The target was a cyclophilin-like fold protein from Bacillaceae.

Target sequence: MNLENQYLILSFGDEKLKASLENNATVREFIQYLPVTFTMNDLFNREKFVEVNDLEVERTISSYGKGDISYWTPGRALVIYYKDDDEPIHGLVKLGEILDGTERLENYPGNIEITIDIE

Starting nanobody, numbered sequentially along the chain: EVQLVESGGGVVQPGGSLRLSCAASGFLLRFAYLYWYRQAAGIERELIASITLDGRTYYVDSVKGRFTISRDNSENTMYLQMNSLRAEDTGLYYCAAFPVDRSVPYREYWGQGTLVTVSS

In silico complex, binder last:
């Protein structure tokens, strides 16, 4: 699958954010389910989080940053990080990264519906 | 203060069994994602088993059918039952938890590890 000209589109409230895609087996499987509307929880004013399907994983990392969209393998969860933190979290697979506007997620505390599609 | 304390490691022959325990304090296991990692010499830690909040369990293929992760909420303890052990199961086993309880700092918590050696 060629991902070079494809992006994730995240829609919530009146917002529409565009994210890059990584090139790994997890992404290739994840995008086959799209579009999906997730009801995502807010965790500690740092991330939006929801359990998803078990996805294929080749390698994991333990770092993340503001704007990262990741799959957390221990919980089988999709995570959107909207703030930085130095505390490592093991078992992450980076799926992509929001190109601009990540901070807008701060304006939607609590649970929100986020529709993710590929474009 | 959050603490995880592993026990139950030791030396066992191939084909043998061990049961690892992970006693938790400072949070309730029912409000956490729970998992085991193992680390063989010279290799990065690998996730081997996990339990989600609603009790779904996941295993890597190399341990599936041989290992069973479980929890006892009344004793606030997580377990890893390891059967049909093989030499390649030798390593340091870490329990880990990610509490989603707002009364506990948001972070991943780790035990100190317990050594499992499978040798004849």
């Amino acid at each position: 699958m060629n991902l070079e000209n494809q992006y994730l589109i995240l829609s919530f409230g009146d917002e529409k954010l565009k994210a890059s895609l990584e090139n790994n087996a997890t992404v290739r499987e994840f995008i086959q389910y799209l579009p999906v509307t997730f009801t995502m929880n807010d965790l500690f004013n740092r991330e939006k989080f929801v359990e998803v399907n078990d996805l294929e994983v080749e390698r994991t990392i333990s770092s993340y940053g503001k704007g990262d969209i990741s799959y957390w393998t221990p919980g089988r969860a999709l995570v959107i990080y909207y703030k930085d933190d130095d505390e490592p979290i093991h078992g992450l697979v980076k799926l992509g990264e929001i190109l601009d506007g990540t901070e807008r997620l701060e304006n939607y505390p609590g649970n929100i519906e986020i529709t993710i599609d590929i474009e | 203060e959050v603490q995880l304390v592993e026990s139950g490691g030791g030396v066992v022959q191939p084909g043998g069994s061990l049961r690892l325990s992970c006693a938790a304090s400072g949070f309730l296991l029912r409000f956490a994602y729970l998992y085991w990692y193992r680390q063989a010499a010279g290799i990065e830690r690998e996730l081997i088993a996990s339990i989600t909040l609603d009790g779904r369990t996941y295993y890597v293929d190399s341990v599936k059918g041989r290992f069973t992760i479980s929890r006892d909420n009344s004793e606030n303890t997580m377990y890893l039952q390891m059967n049909s052990l093989r030499a390649e199961d030798t390593g340091l086993y870490y329990c880990a938890a990610f509490p989603v309880d707002r009364s506990v700092p948001y972070r991943e918590y780790w035990g100190q590890g317990t050594l499992v050696t499978v040798s004849s």

All structures and binding changes here were computed, and none was checked by experiment.

The first variant replaced S to N at position 50 in CDR2 and F to L at position 98 in CDR3. S50 had rested on the target's helical P74 and hydrogen-bonded to its backbone, while F98 had packed against target W72 and I89. The variant was predicted to bind far more weakly than the start, which remained the template. No reliable pose emerged, so the loss could not be traced to either replacement.

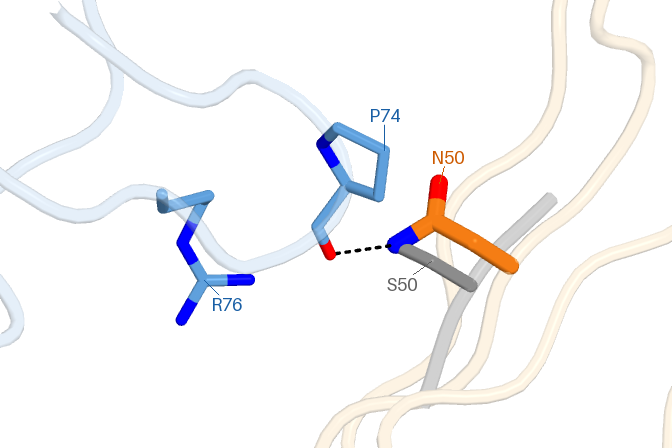
S to N at position 50 near target P74 and R76, with the old side chain gray, the new one orange and target residues blue. Here and below, any dashes link polar atoms that lie close in one sampled model; the text follows the consensus of the predictions, so the two can differ.

Next came D to G at position 54 in CDR2 and Y to M at position 106 in CDR3. The binder's D54 had sat near the like-charged target E51. Y106 had touched target L43, F44, R46 and E47, with a hydrogen bond to E47. The pair was expected to help, and both replacements entered the template. M106 kept the packing without the hydrogen bond, G54 made no lasting contact, and binder R56 gained a hydrogen bond to the target's V52 backbone. Relief of repulsion between the two acids was a plausible reason, although neither replacement was tested alone.

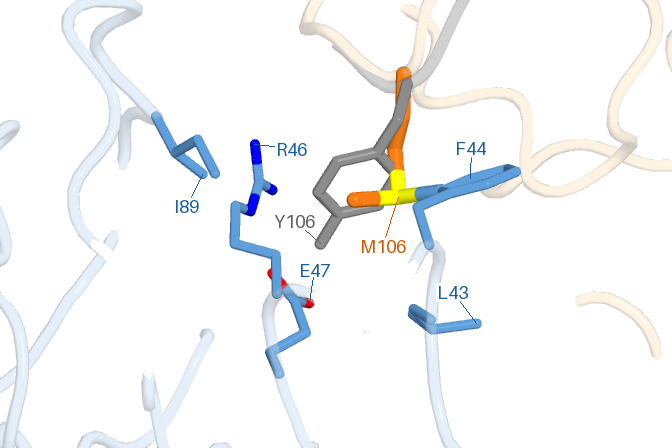
Y to M at position 106 beside target L43, F44, R46, E47 and I89.

Y to I at position 33 in CDR1 was combined with L to K at position 53 in CDR2. Y33 had lain against target F49, E51, W72 and G75 and hydrogen-bonded to E51, which L53 only grazed. This variant was predicted to bind much more weakly than the template. It could not be placed reliably on the target, leaving the cause open.

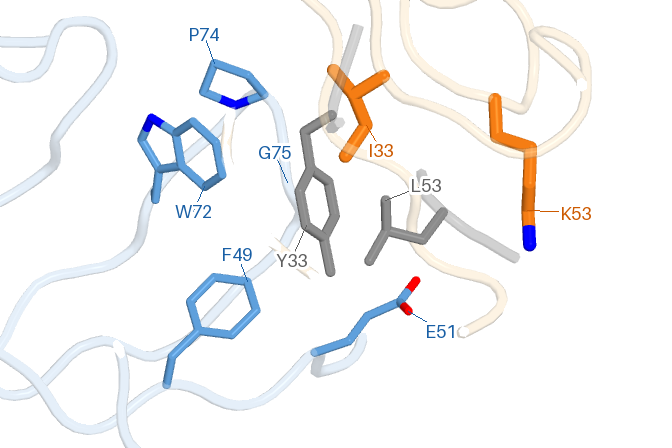
Y to I at position 33 and L to K at position 53 near target F49, E51 and W72.

D to I at position 101 changed a CDR3 residue that had no consistent contact with the target. The replacement was expected to hurt badly. It gave no trustworthy pose, and the contacts offered no explanation, though the aspartate may have supported the loop's shape.

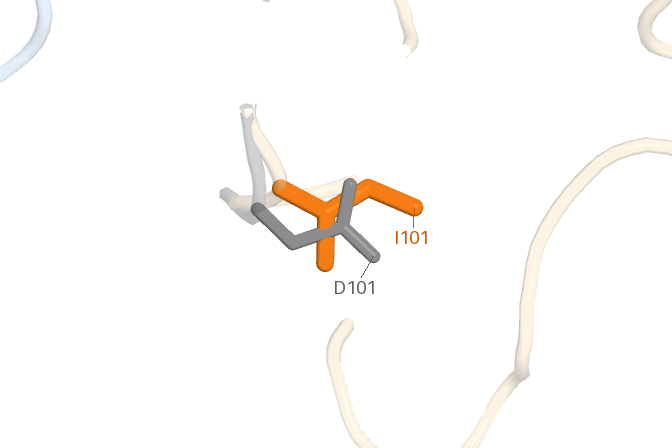
D to I at position 101, with the variant laid onto the template's pose.

Y to I at position 35 altered a CDR1 residue that had packed against target W72 and P74. Predicted binding was far weaker. I35 still reached P74 but lost W72, and several contacts elsewhere rearranged. The shorter, branched side chain probably could not span both target rings as tyrosine had.

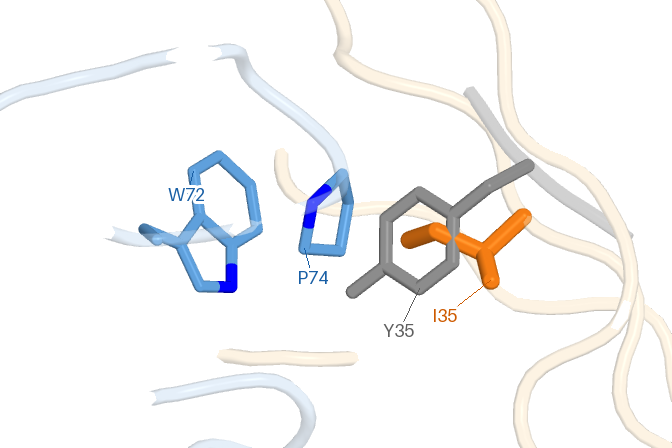
Y to I at position 35 beside target W72 and P74.

Y to F at position 33 removed the hydroxyl that had bonded to target E51, retaining the ring that had met F49, W72 and G75. The variant was predicted to bind far more weakly. Its placement was uncertain, so the missing hydrogen bond could not be established as the cause.

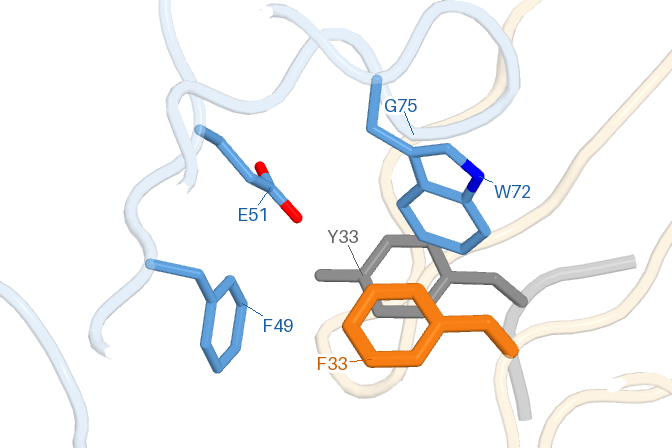
Y to F at position 33 near target F49, E51, W72 and G75.

M to P at position 106 exchanged the flexible side chain lying along target L43, F44, R46 and E47 for a compact ring. This variant was predicted to bind more tightly and became the template. P106 packed only against F44, but its backbone formed a hydrogen bond to target R46. That bond, perhaps with a stiffer CDR3, may have outweighed the lost packing.

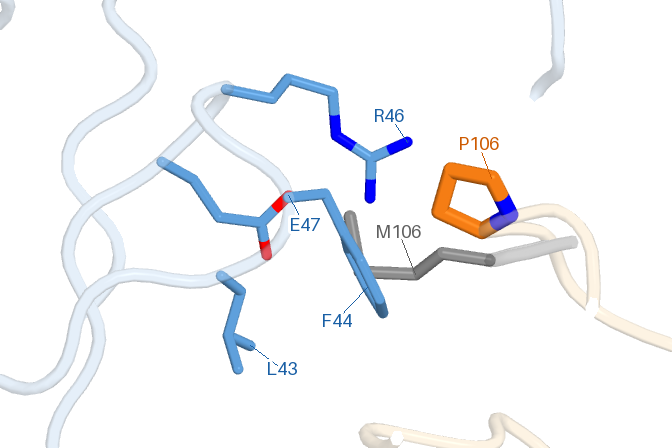
M to P at position 106 beside target L43, F44, R46 and E47.

T to H at position 52 changed a CDR2 residue that had leaned on E51 in a target strand. It was expected to hurt greatly. No dependable pose resulted, but one possibility was that the imidazole ring needed more room than this site offered.

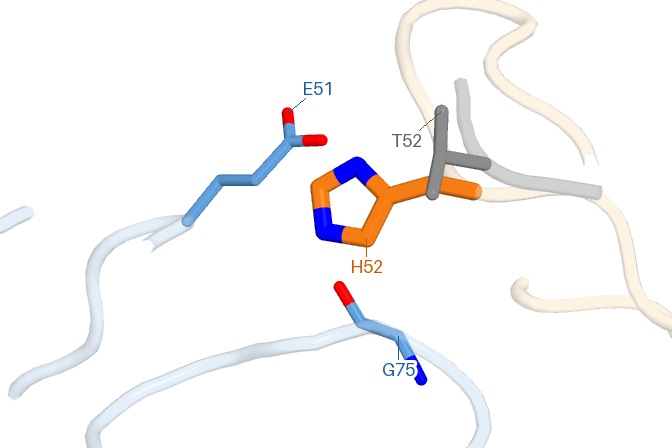
T to H at position 52 near target E51 and G75.

F to R at position 31 in CDR1 came with P to R at position 106. F31 had made no persistent contact, whereas P106 had engaged target F44 and R46. Together they were predicted to make the nanobody bind more tightly, and both were carried forward. R31 also lacked a stable contact. R106 formed salt bridges with target E47 and D85, hydrogen-bonded to Y64, and packed against F44 and R46. Reaching those acids probably offset the like charge of R46, though a contribution from R31 could not be excluded.

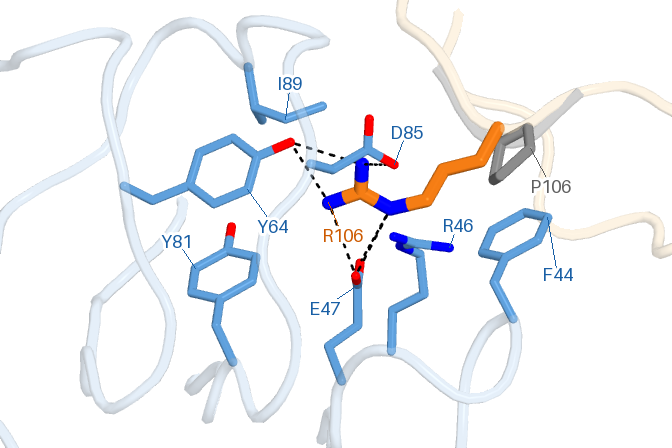
P to R at position 106 among target F44, R46, E47, Y64 and D85.

Another variant paired R to N at position 56 in CDR2 with R to Q at position 107 in CDR3. R56 had formed a salt bridge with target E51 and contacted V52 and R76, while R107 had formed one with target E87. The result was predicted to bind far more weakly. Neither amide held on to the target, the pose moved, and binder R106 lost much of its packing. The shorter, neutral side chains likely could not stand in for the salt bridges, whose separate importance was unresolved.

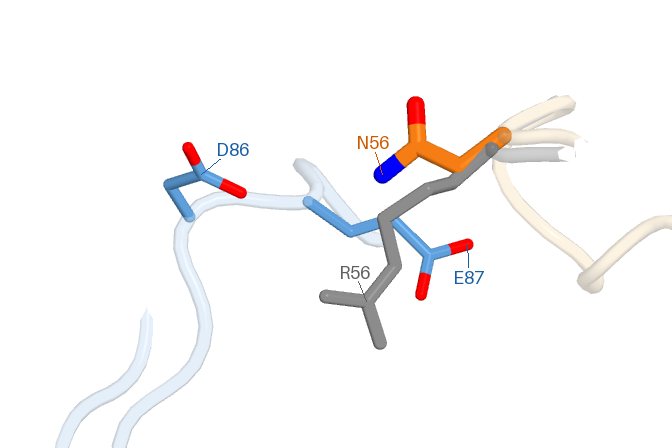
R to N at position 56, with the old binder laid onto the new pose and target D86 and E87 drawn.

Within CDR3, F to I at position 98 was joined by V to W at position 100. In the template, F98 had touched target F44, W72 and I89, and V100 had touched target L43. These replacements were expected to hurt severely. No credible pose was found. Losing a ring at one site or adding bulk at the other could have spoiled the fit to this hydrophobic patch.

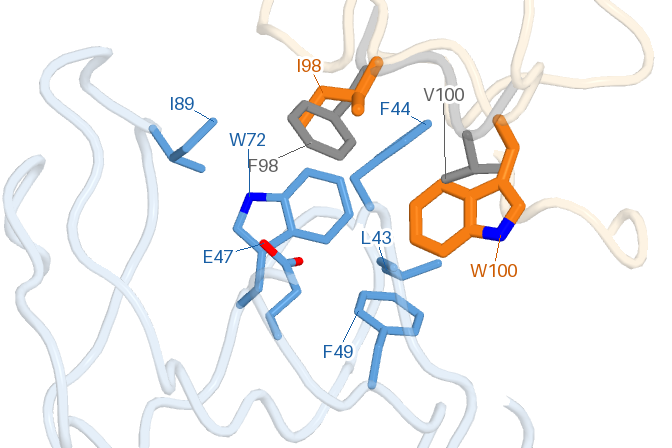
F to I at position 98 and V to W at position 100 near target L43, F44, W72 and I89.

Y to I at position 35 returned alongside E to H at position 108 in CDR3. Y35 had contacted target W72 and P74. E108 had packed against the target loop at I89 and H90, hydrogen-bonding to both the side chain and backbone of H90. The combination was predicted to bind much more weakly. I35 again lost W72, and H108 touched W72 and I89 without bonding to H90. Since I35 alone had been costly on an earlier template, the share due to H108 was unclear.

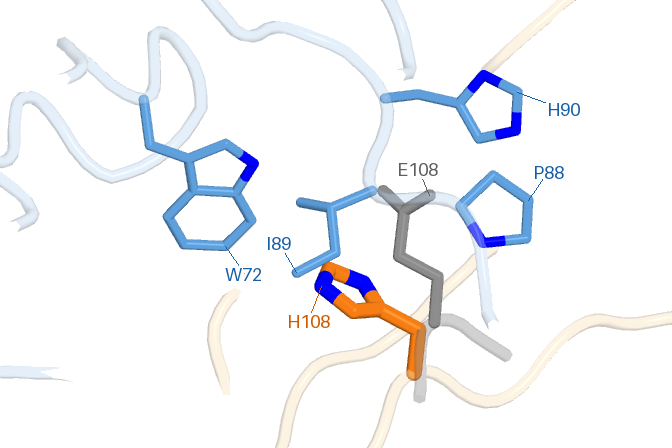
E to H at position 108 beside target W72, P88, I89 and H90.

Y to P at position 33 was tried with S to Y at position 50. Y33 had covered target F49, E51, W72 and G75, and S50 had bonded to the backbone of target P74. Far weaker binding was predicted. The pose was too uncertain to interpret, but proline might have distorted CDR1, or tyrosine might have crowded the target helix.

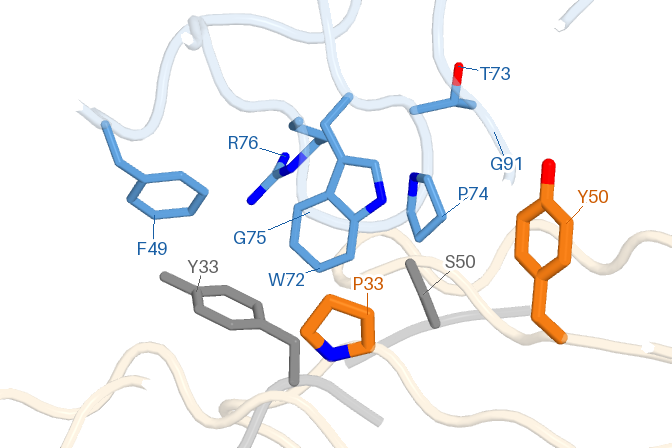
Y to P at position 33 and S to Y at position 50 near target F49, W72, P74 and G75.

S to V at position 50 was made alone, removing the hydroxyl that had bonded to target P74. It was expected to hurt substantially. V50 kept the packing on P74 but lost the hydrogen bond, and nearby binder residues T52 and R56 lost contacts too. This suggested that the site suited a small side chain able to donate a hydrogen bond to the backbone.

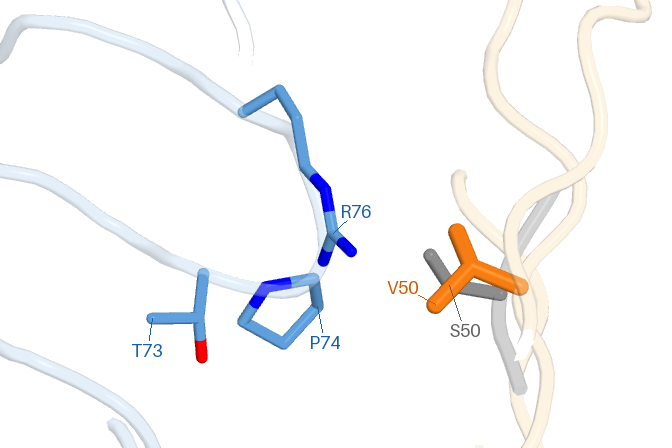
S to V at position 50 beside target T73, P74 and R76.

Y to F at position 33 was then paired with Y to R at position 58 in CDR2. Y33 had hydrogen-bonded to target E51, and Y58 had lain against target R76. This variant was predicted to bind more weakly than the template. F33 kept F49, W72 and G75 but lost E51, which accepted a hydrogen bond from binder T52 instead. R58 still touched R76 and gained a salt bridge with the target's D54. That gain apparently fell short of the combined cost of replacing the two tyrosines.

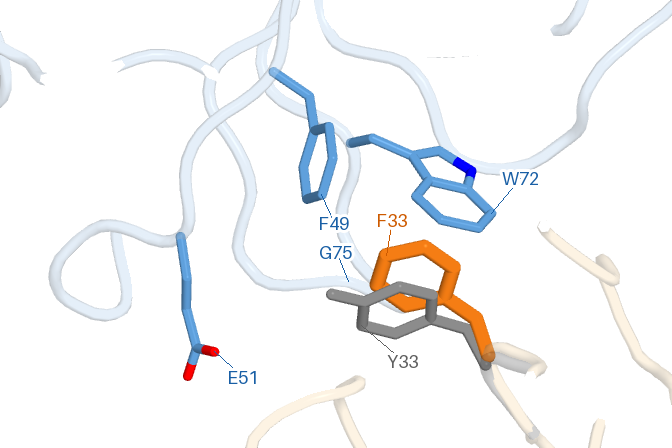
Y to F at position 33 beside target F49, E51, W72 and G75.

Y to I at position 33 was also tested by itself, removing the side chain that had met target F49, E51, W72 and G75. Predicted binding was about the same, and the template was retained. I33 packed against target W72, P74 and G75, while binder T52 hydrogen-bonded to E51 and touched G75 and R76. This repacking may have compensated for the tyrosine. The contacts did not explain why the phenylalanine variants had fared worse.

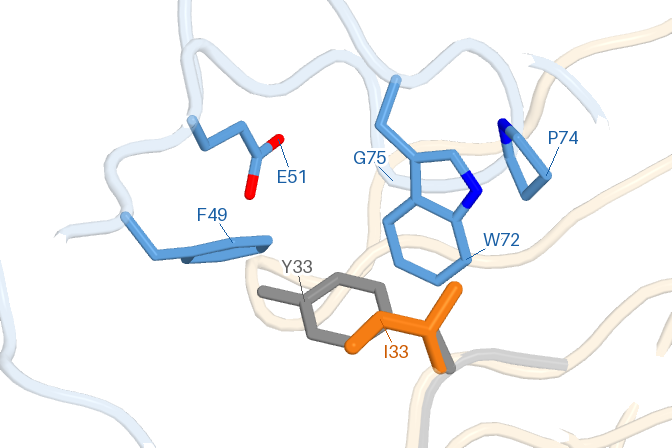
Y to I at position 33 among target F49, E51, W72, P74 and G75.

T to S at position 52 accompanied F to L at position 98. T52 had rested on target E51, and F98 on target F44, W72 and I89. The pair was expected to hurt and was not kept. S52 only brushed E51, and L98 retained just W72. Both smaller side chains lost packing, so either could have contributed.

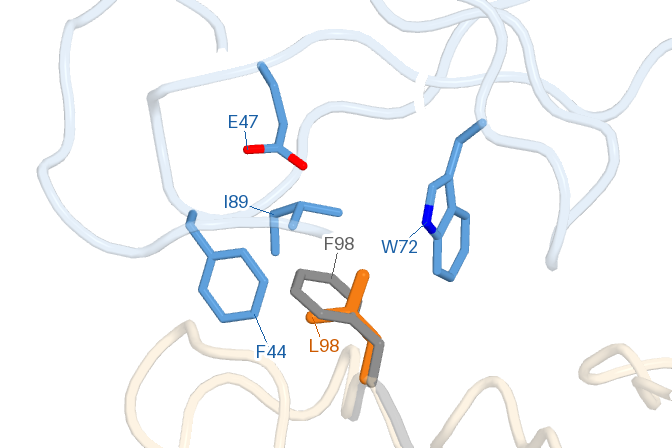
F to L at position 98 near target F44, E47, W72 and I89.

The best design overall carried F to R at position 31, D to G at position 54 and Y to R at position 106. It had a confidently modelled interface and was predicted to bind far more tightly than the start.

Final sequence: EVQLVESGGGVVQPGGSLRLSCAASGFLLRRAYLYWYRQAAGIERELIASITLGGRTYYVDSVKGRFTISRDNSENTMYLQMNSLRAEDTGLYYCAAFPVDRSVPRREYWGQGTLVTVSS

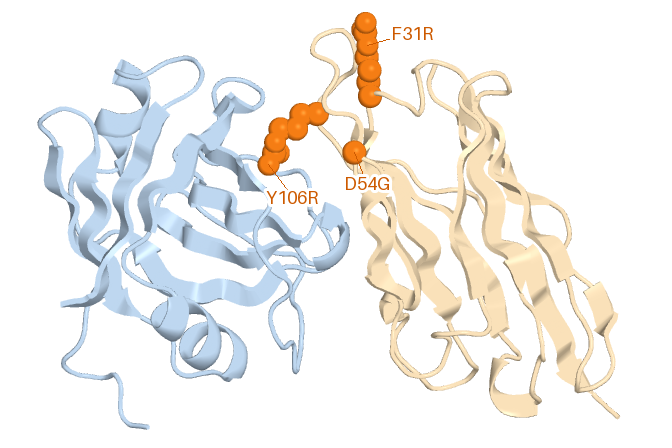
The final complex, with the target pale blue, the binder pale orange and side chains that differ from the start as orange spheres.

For this target, the predictions favored aromatic residues at binder positions 35 and 98, covering the hydrophobic surface formed by target F44, W72, P74 and I89, although position 98 was never changed alone. They also favored a small hydrogen-bond donor at position 50 and a compact threonine at 52. Position 33 accepted tyrosine or, in the final template, isoleucine.

Around that core, the favored design matched the target's acids with arginines: R56 with E51, R106 with E47 and D85, and R107 with E87. It also kept E108 bonded to target H90 and had no acid at binder position 54. Most of this evidence on charge came from paired replacements. The predictions argued against shrinking the side chains at 35 and 98, enlarging those at 50 and 52, neutralizing R56 and R107 together, or putting isoleucine in place of D101, even though that aspartate had no lasting contact with the target.